# Side-chain swaps in a minibinder against a DUF4178 protein

A loop tryptophan, with a tyrosine right beside it, is the most distinctive residue at this site on the target, a DUF4178 domain-containing protein from Gammaproteobacteria. Nothing here is measured: all structures and binding effects are computational predictions.

Target sequence: MKLKRVIYELYEIDLVSLHDQSEWHEIDREIFLEFDNGEKMYFSWCNEPVQFSIGSKNHRFNENQPDHIVDASGWDIWKDLIGDNIQFTYKETHQILEVKGQSKSVYLSSQEKGSWYADVLHISDTLPVFNC

Starting minibinder, 93 residues: LSELERFIEAVKKVPGLSDNIRRQALQIAEDQRAEILAGLAAGETLKEIFKRRAIAVFNAPGRDPKAVFEVKPMHRVYKLVEKQAKKEAAANQ

Predicted complex (target, then binder):
């Protein structure tokens, strides 16, 4: 199945971290990837199997309506994965999720080096370094 | 100007904040002014003060939702202000 769209479902505060041309994004809520077969995979931070894990579901993490919905498919971090077959690989005991396309990977993690708090989804095209 | 006053002026000017988030951050800075000034007088930097407050909120048993609302905006706005200052410093080189 090929990646069709990347959608960010956001709280109001999440827009601050998406202000400009960021090499990475940091949000509190969640994203989903939509595939050409109509399937959606939702991703966010969670605490299973260990603290600072990335969860994946076939449905929304938060039942409430998001404050904002943003189509990130055309953004530099995601655009080169659109139309690719995607391979998902967990690293570091579910603390990093690699979203691998044909020529590029995007990494999801719950905490990046230098973060002040947990409960975030960090999105980057470089492999994050944890500082425990 | 104190480090807190410089930060407040930067928050008023930094691009990329909605009016709602900018107002919220300024209000939090004013509500916490005495506590922030006490930390500065004790030799902490503004970054150190905001970081320890955020860590204390997230590690507290039963995390108070009101306290979370006070530390998350400050963390996000501080990072944006810091990024903008680095960008402006690079442009002046």

Each design makes one swap in the binder and is compared with the parent sequence, meaning the best so far. The starting binder has no reliable modelled position on the target.

## Binder helices 3 and 4

K72->S is predicted to underperform the parent sequence. Helix 4 trades a long, positive side chain for a short, polar one. Neither version docks convincingly, so contacts cannot explain the difference.

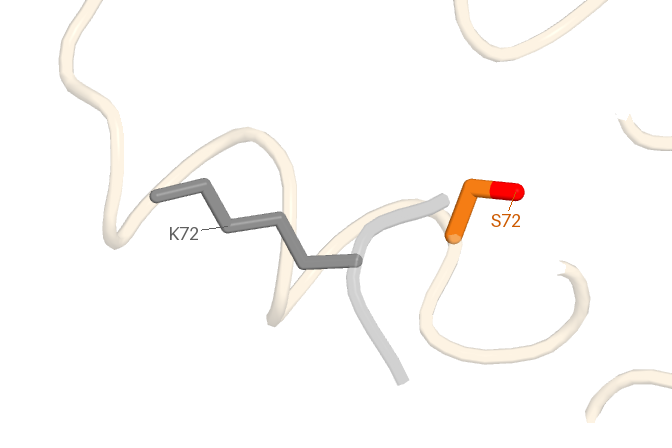
K72->S, with the old binder laid onto the new pose, the old side chain gray and the new orange; target residues, otherwise blue, are too distant to draw. Only one of the repeated predictions is pictured each time, with dashes for its possible hydrogen bonds; the discussion ignores those that don't recur across predictions.

R76->Y renders the binder less potent in predicted binding. An aromatic ring replaces a positive charge on helix 4, and the complex remains undefined.

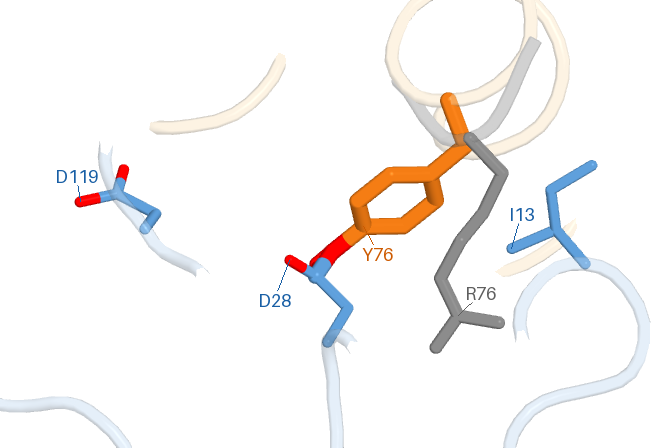
R76->Y near target I13, D28 and D119, with the old binder laid onto the new pose.

With K72->M in place, computed binding is weaker than for the parent sequence. Methionine keeps much of lysine's reach without its charge, but gives no dependable pose either.

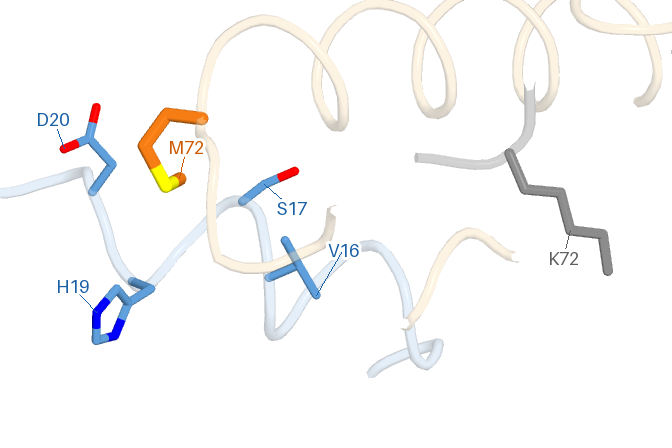
K72->M near target V16, S17, H19 and D20, with the old binder laid onto the new pose.

The thing to know about I55->W is that it weakens the predicted interaction. The much larger side chain on helix 3 does not settle the binder onto the target.

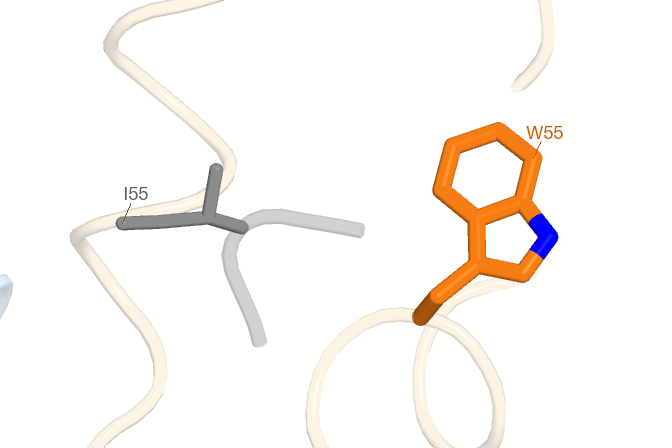
I55->W, with the old binder laid onto the new pose and no target residue close enough to draw.

R76->D is expected to underperform the parent sequence. This reverses a charge on helix 4, again with no trustworthy contacts to interpret.

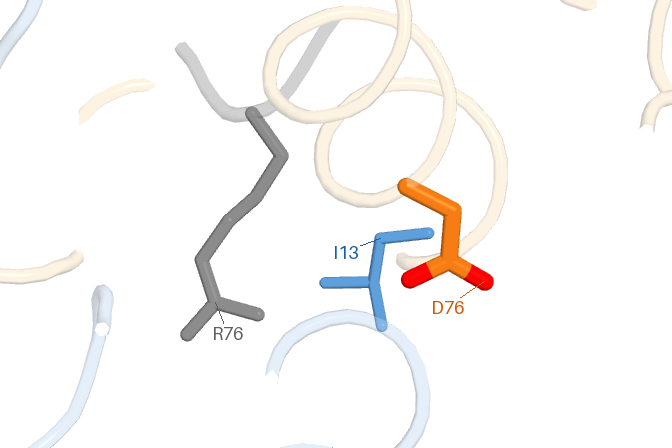
R76->D near target I13, with the old binder laid onto the new pose.

F50->L makes for a more potent predicted binder. A credible pose appears, with L50 on helix 3 just grazing target W116. So light a contact hardly explains the gain, though leucine may fit the helix's surroundings better than a rigid ring. This design becomes the parent sequence.

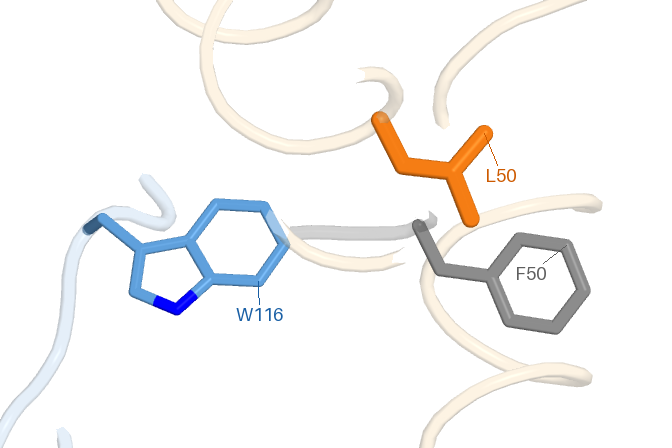
F50->L beside target W116.

## Around the target's helix and aromatic loop

With S18->R in place, predicted binding is far weaker. In the parent sequence, this loop serine hydrogen-bonds to target E12; with arginine, the docking becomes uncertain. A positive charge looks attractive beside glutamate, but the spacing probably calls for a short donor.

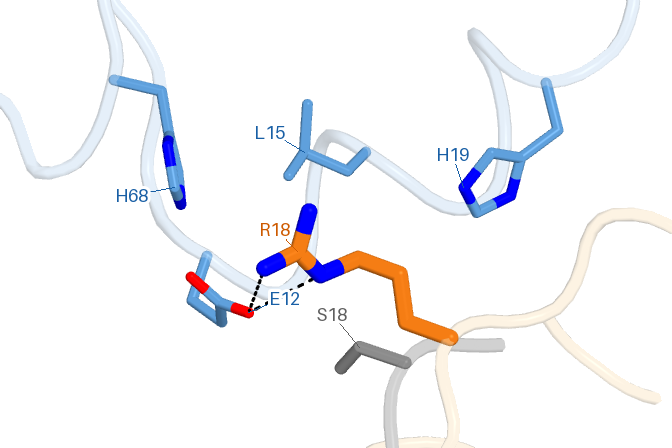
S18->R with target E12, L15, H19 and H68.

F58->L weakens the modelled interaction. The helix 3 phenylalanine rests against target A118 and D119, and the leucine variant has no clear placement. A broad, flat ring may cover this stretch of loop better.

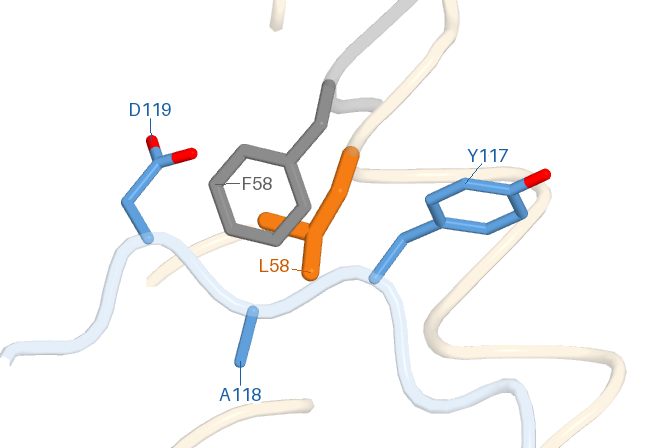
F58->L with target Y117, A118 and D119.

R76->Q is predicted to underperform the parent sequence by a wide margin. From helix 4, arginine forms salt bridges with target E26 and D28, hydrogen-bonds to S17, and lies against I13 and E26. Glutamine is shorter and neutral, so losing those bridges plausibly explains why the pose no longer holds.

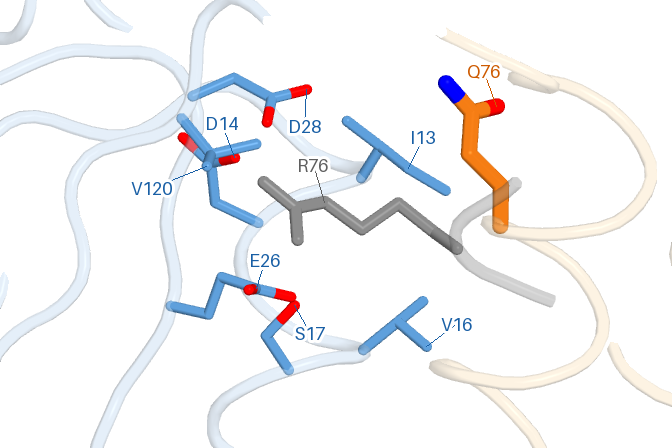
R76->Q laid onto the parent's pose, with target residues including I13, S17, E26 and D28.

A54->P renders the binder far less potent in the predictions. Alanine sits against target W116, while the variant has no reliable pose. Proline lacks the backbone NH needed for helical hydrogen bonding and likely distorts helix 3.

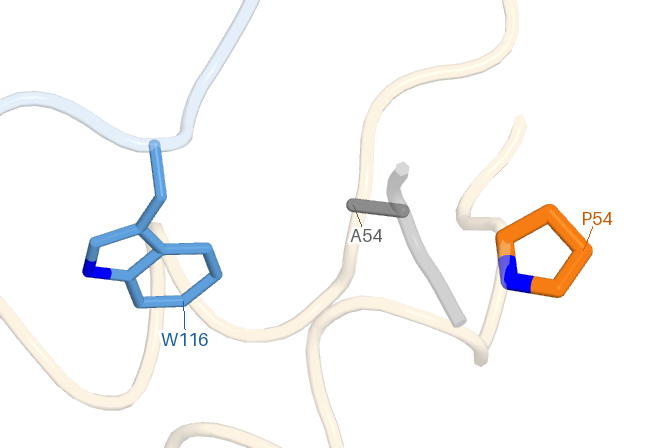
A54->P laid onto the parent's pose, beside target W116.

With I21->T in place, expected binding is much weaker. Isoleucine on helix 2 nestles against target E12 and I13. Threonine keeps the branching but is smaller and polar, and the loss of a defined pose suggests that this spot needs nonpolar surface.

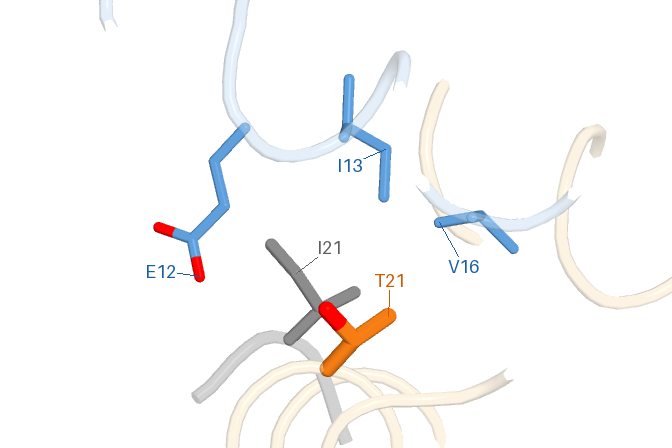
I21->T with target E12, I13 and V16.

K79->I weakens the computed interaction. The helix 4 lysine pairs with target E26 and E112 and leans on Y117. Isoleucine supplies neither the charge nor the reach, which may be why docking becomes doubtful.

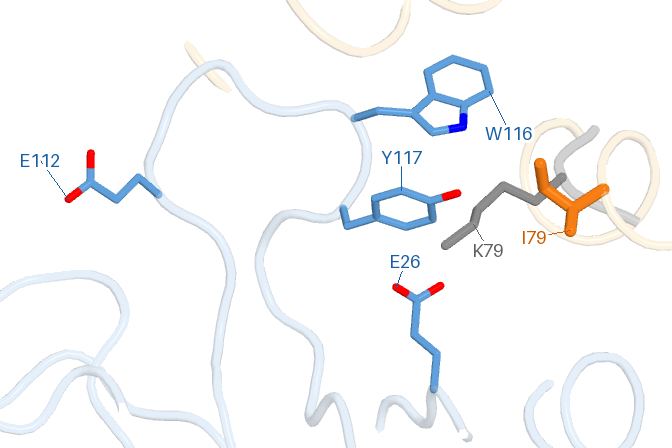
K79->I with target E26, E112, W116 and Y117.

R63->M falls far short of the parent sequence in predicted binding. This loop arginine makes a salt bridge with target D119, which methionine cannot do. The variant lacks a convincing pose, suggesting that the charge pair helps anchor the binder.

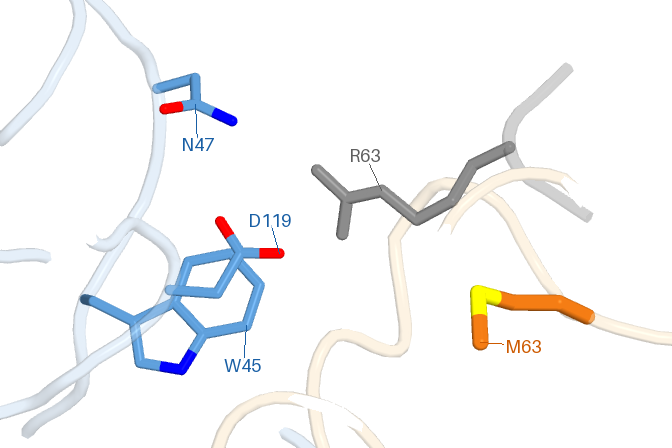
R63->M laid onto the parent's pose, with target W45, N47 and D119.

L80->M makes for a far less potent modelled binder. Leucine on helix 4 meets target V16, and even this conservative swap leaves the placement unresolved. Both residues are hydrophobic, so leucine's branched shape or lower flexibility may be what matters.

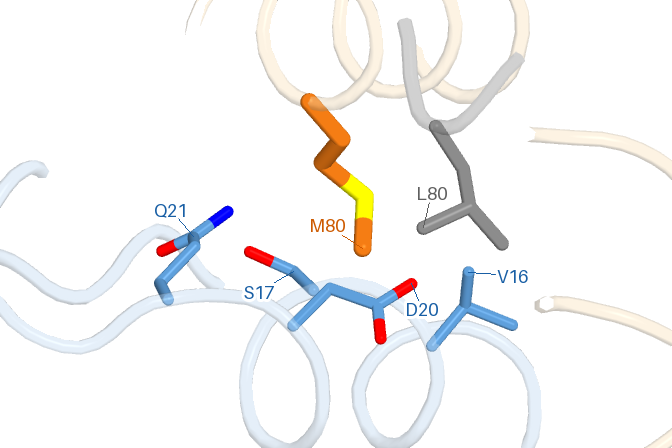
L80->M with target V16, S17, D20 and Q21.

With I55->P in place, computed binding is far weaker. Isoleucine only brushes target W116, yet the variant has no settled pose. Disruption of helix 3 is a likelier cause than losing that small contact.

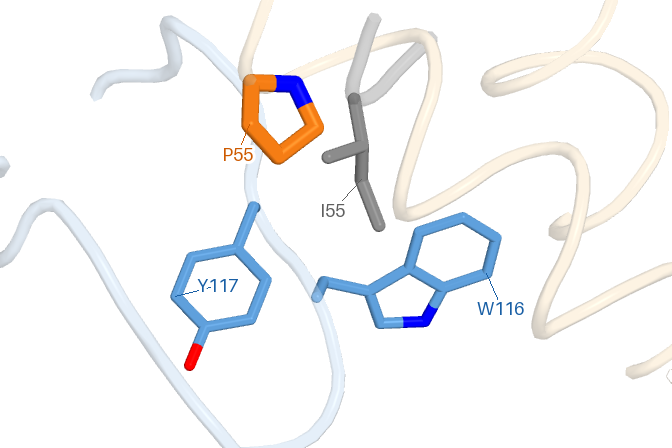
I55->P with target W116 and Y117.

## Packing around target I13 and W116

The thing to know about P73->L is that it greatly strengthens the predicted interaction. Proline on helix 4 hardly reaches target I13, whereas leucine packs against it. Binder F69 also gains contact with I13, and binder R76 and K79 now meet target W24.

In exchange, binder I21 leaves target I13, and target E26 loses its packing with binder R76 and its salt bridge with binder K79. Better hydrophobic coverage and a more regular helix could both contribute to the gain. This is the new parent sequence, carrying F50->L/P73->L.

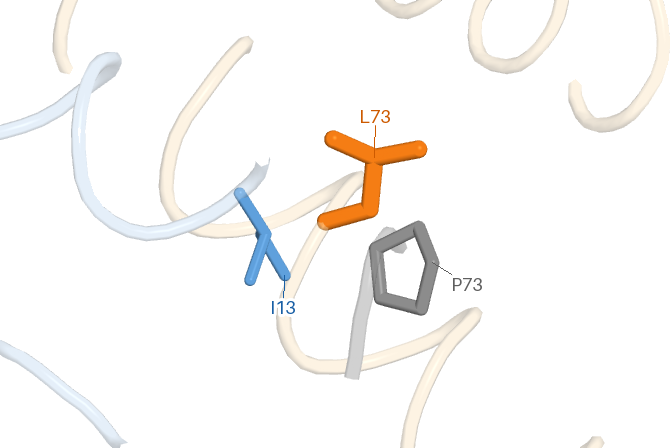
P73->L beside target I13.

H75->F is predicted to underperform the parent sequence badly. Both rings reach from helix 4 to target W116 and Y117, but only histidine hydrogen-bonds to Y117. Binder R76 also loses target W24, while binder K79 regains its bridge to target E26 and binder K83 touches target D20. Those gains apparently cannot make up for the losses, and the hydrogen bond is the leading suspect.

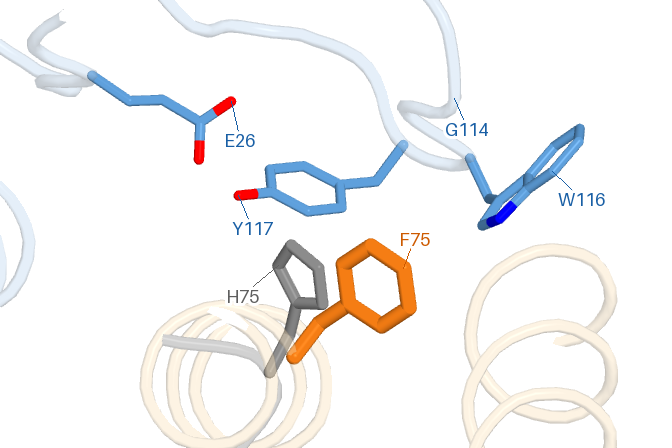
H75->F with target E26, G114, W116 and Y117.

L50->E renders the binder far less potent in computed binding. In this parent sequence, L50 packs against target W116; glutamate holds no lasting target contact. Binder K47 and K51 also lose W116, and binder F58 loses target Y117. A carboxylate is costly to bury and probably loosens helix 3 from the aromatic loop.

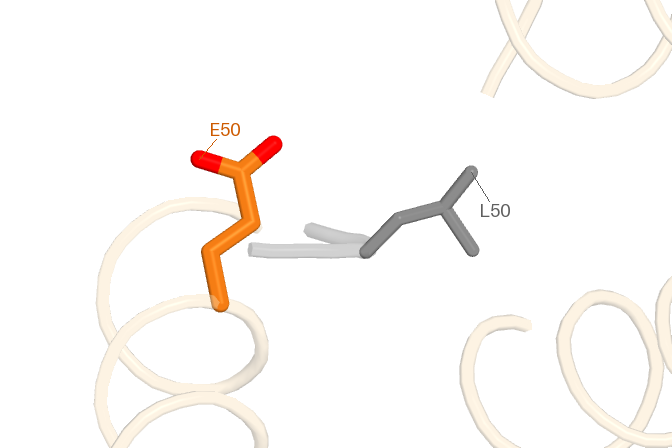
L50->E, with the old binder laid onto the new pose and no target residue close enough to draw.

With I21->L in place, predicted binding is stronger than for the parent sequence. Leucine rests against target E12 just as isoleucine does. Elsewhere, binder Y78 gains target W116 and binder L17 loses target V16. The local contacts do not explain the gain, though leucine stays nonpolar and generally suits a helix better than beta-branched isoleucine or threonine. The swap is kept.

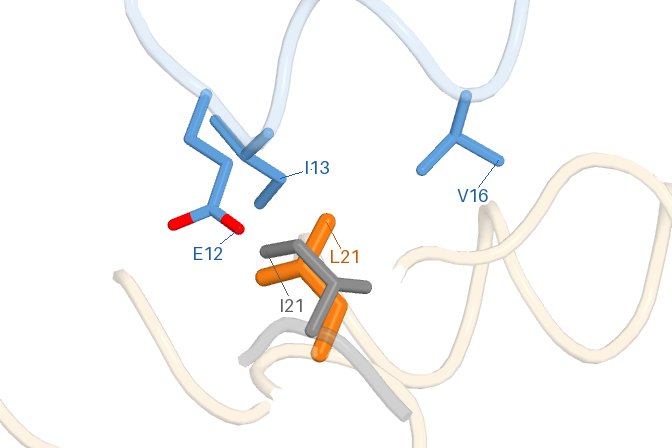
I21->L with target E12, I13 and V16.

## The whole interface

The best design overall is I21->L/F50->L/P73->L, which has a confidently modelled interface and is predicted to bind far better than the start.

Its sequence: LSELERFIEAVKKVPGLSDNLRRQALQIAEDQRAEILAGLAAGETLKEILKRRAIAVFNAPGRDPKAVFEVKLMHRVYKLVEKQAKKEAAANQ

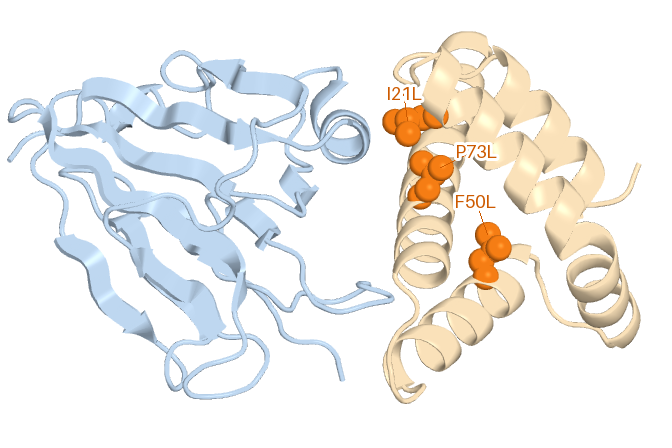
The final complex, with the target pale blue, the binder pale orange and the side chains of I21->L/F50->L/P73->L as orange spheres.

The predictions favor nonpolar packing on two patches. Along the target's helix, binder L21 meets E12, binder F69 and L73 cover I13, and binder L80 sits on V16 and the nearby loop residue W24. At the aromatic loop, binder K47, L50, K51 and Y78 surround target W116, with leucine preferred at position 50 over phenylalanine or glutamate. The ring of binder F58 covers target Y117 through D119.

They also favor specific polar partners: a short donor at binder 18 for target E12, a hydrogen-bonding ring at binder 75 for target Y117, and long positive side chains facing the target's acids. Binder R63 pairs with target D119, and binder R76 with target D14, E26 and D28. Lysine is preferred at binder 72 and 79, although the K72 swaps come from a parent with no reliable pose, and K79 changes partners after its test.

What the predictions disfavor is proline at binder 54, 55 or 73, polar side chains at 21 or 50, a long arginine at 18, and removal of the charge at 63 or 76. Even the mild-looking F58->L, H75->F and L80->M cost predicted binding, so match each position's shape and hydrogen bonding as well as its hydrophobicity.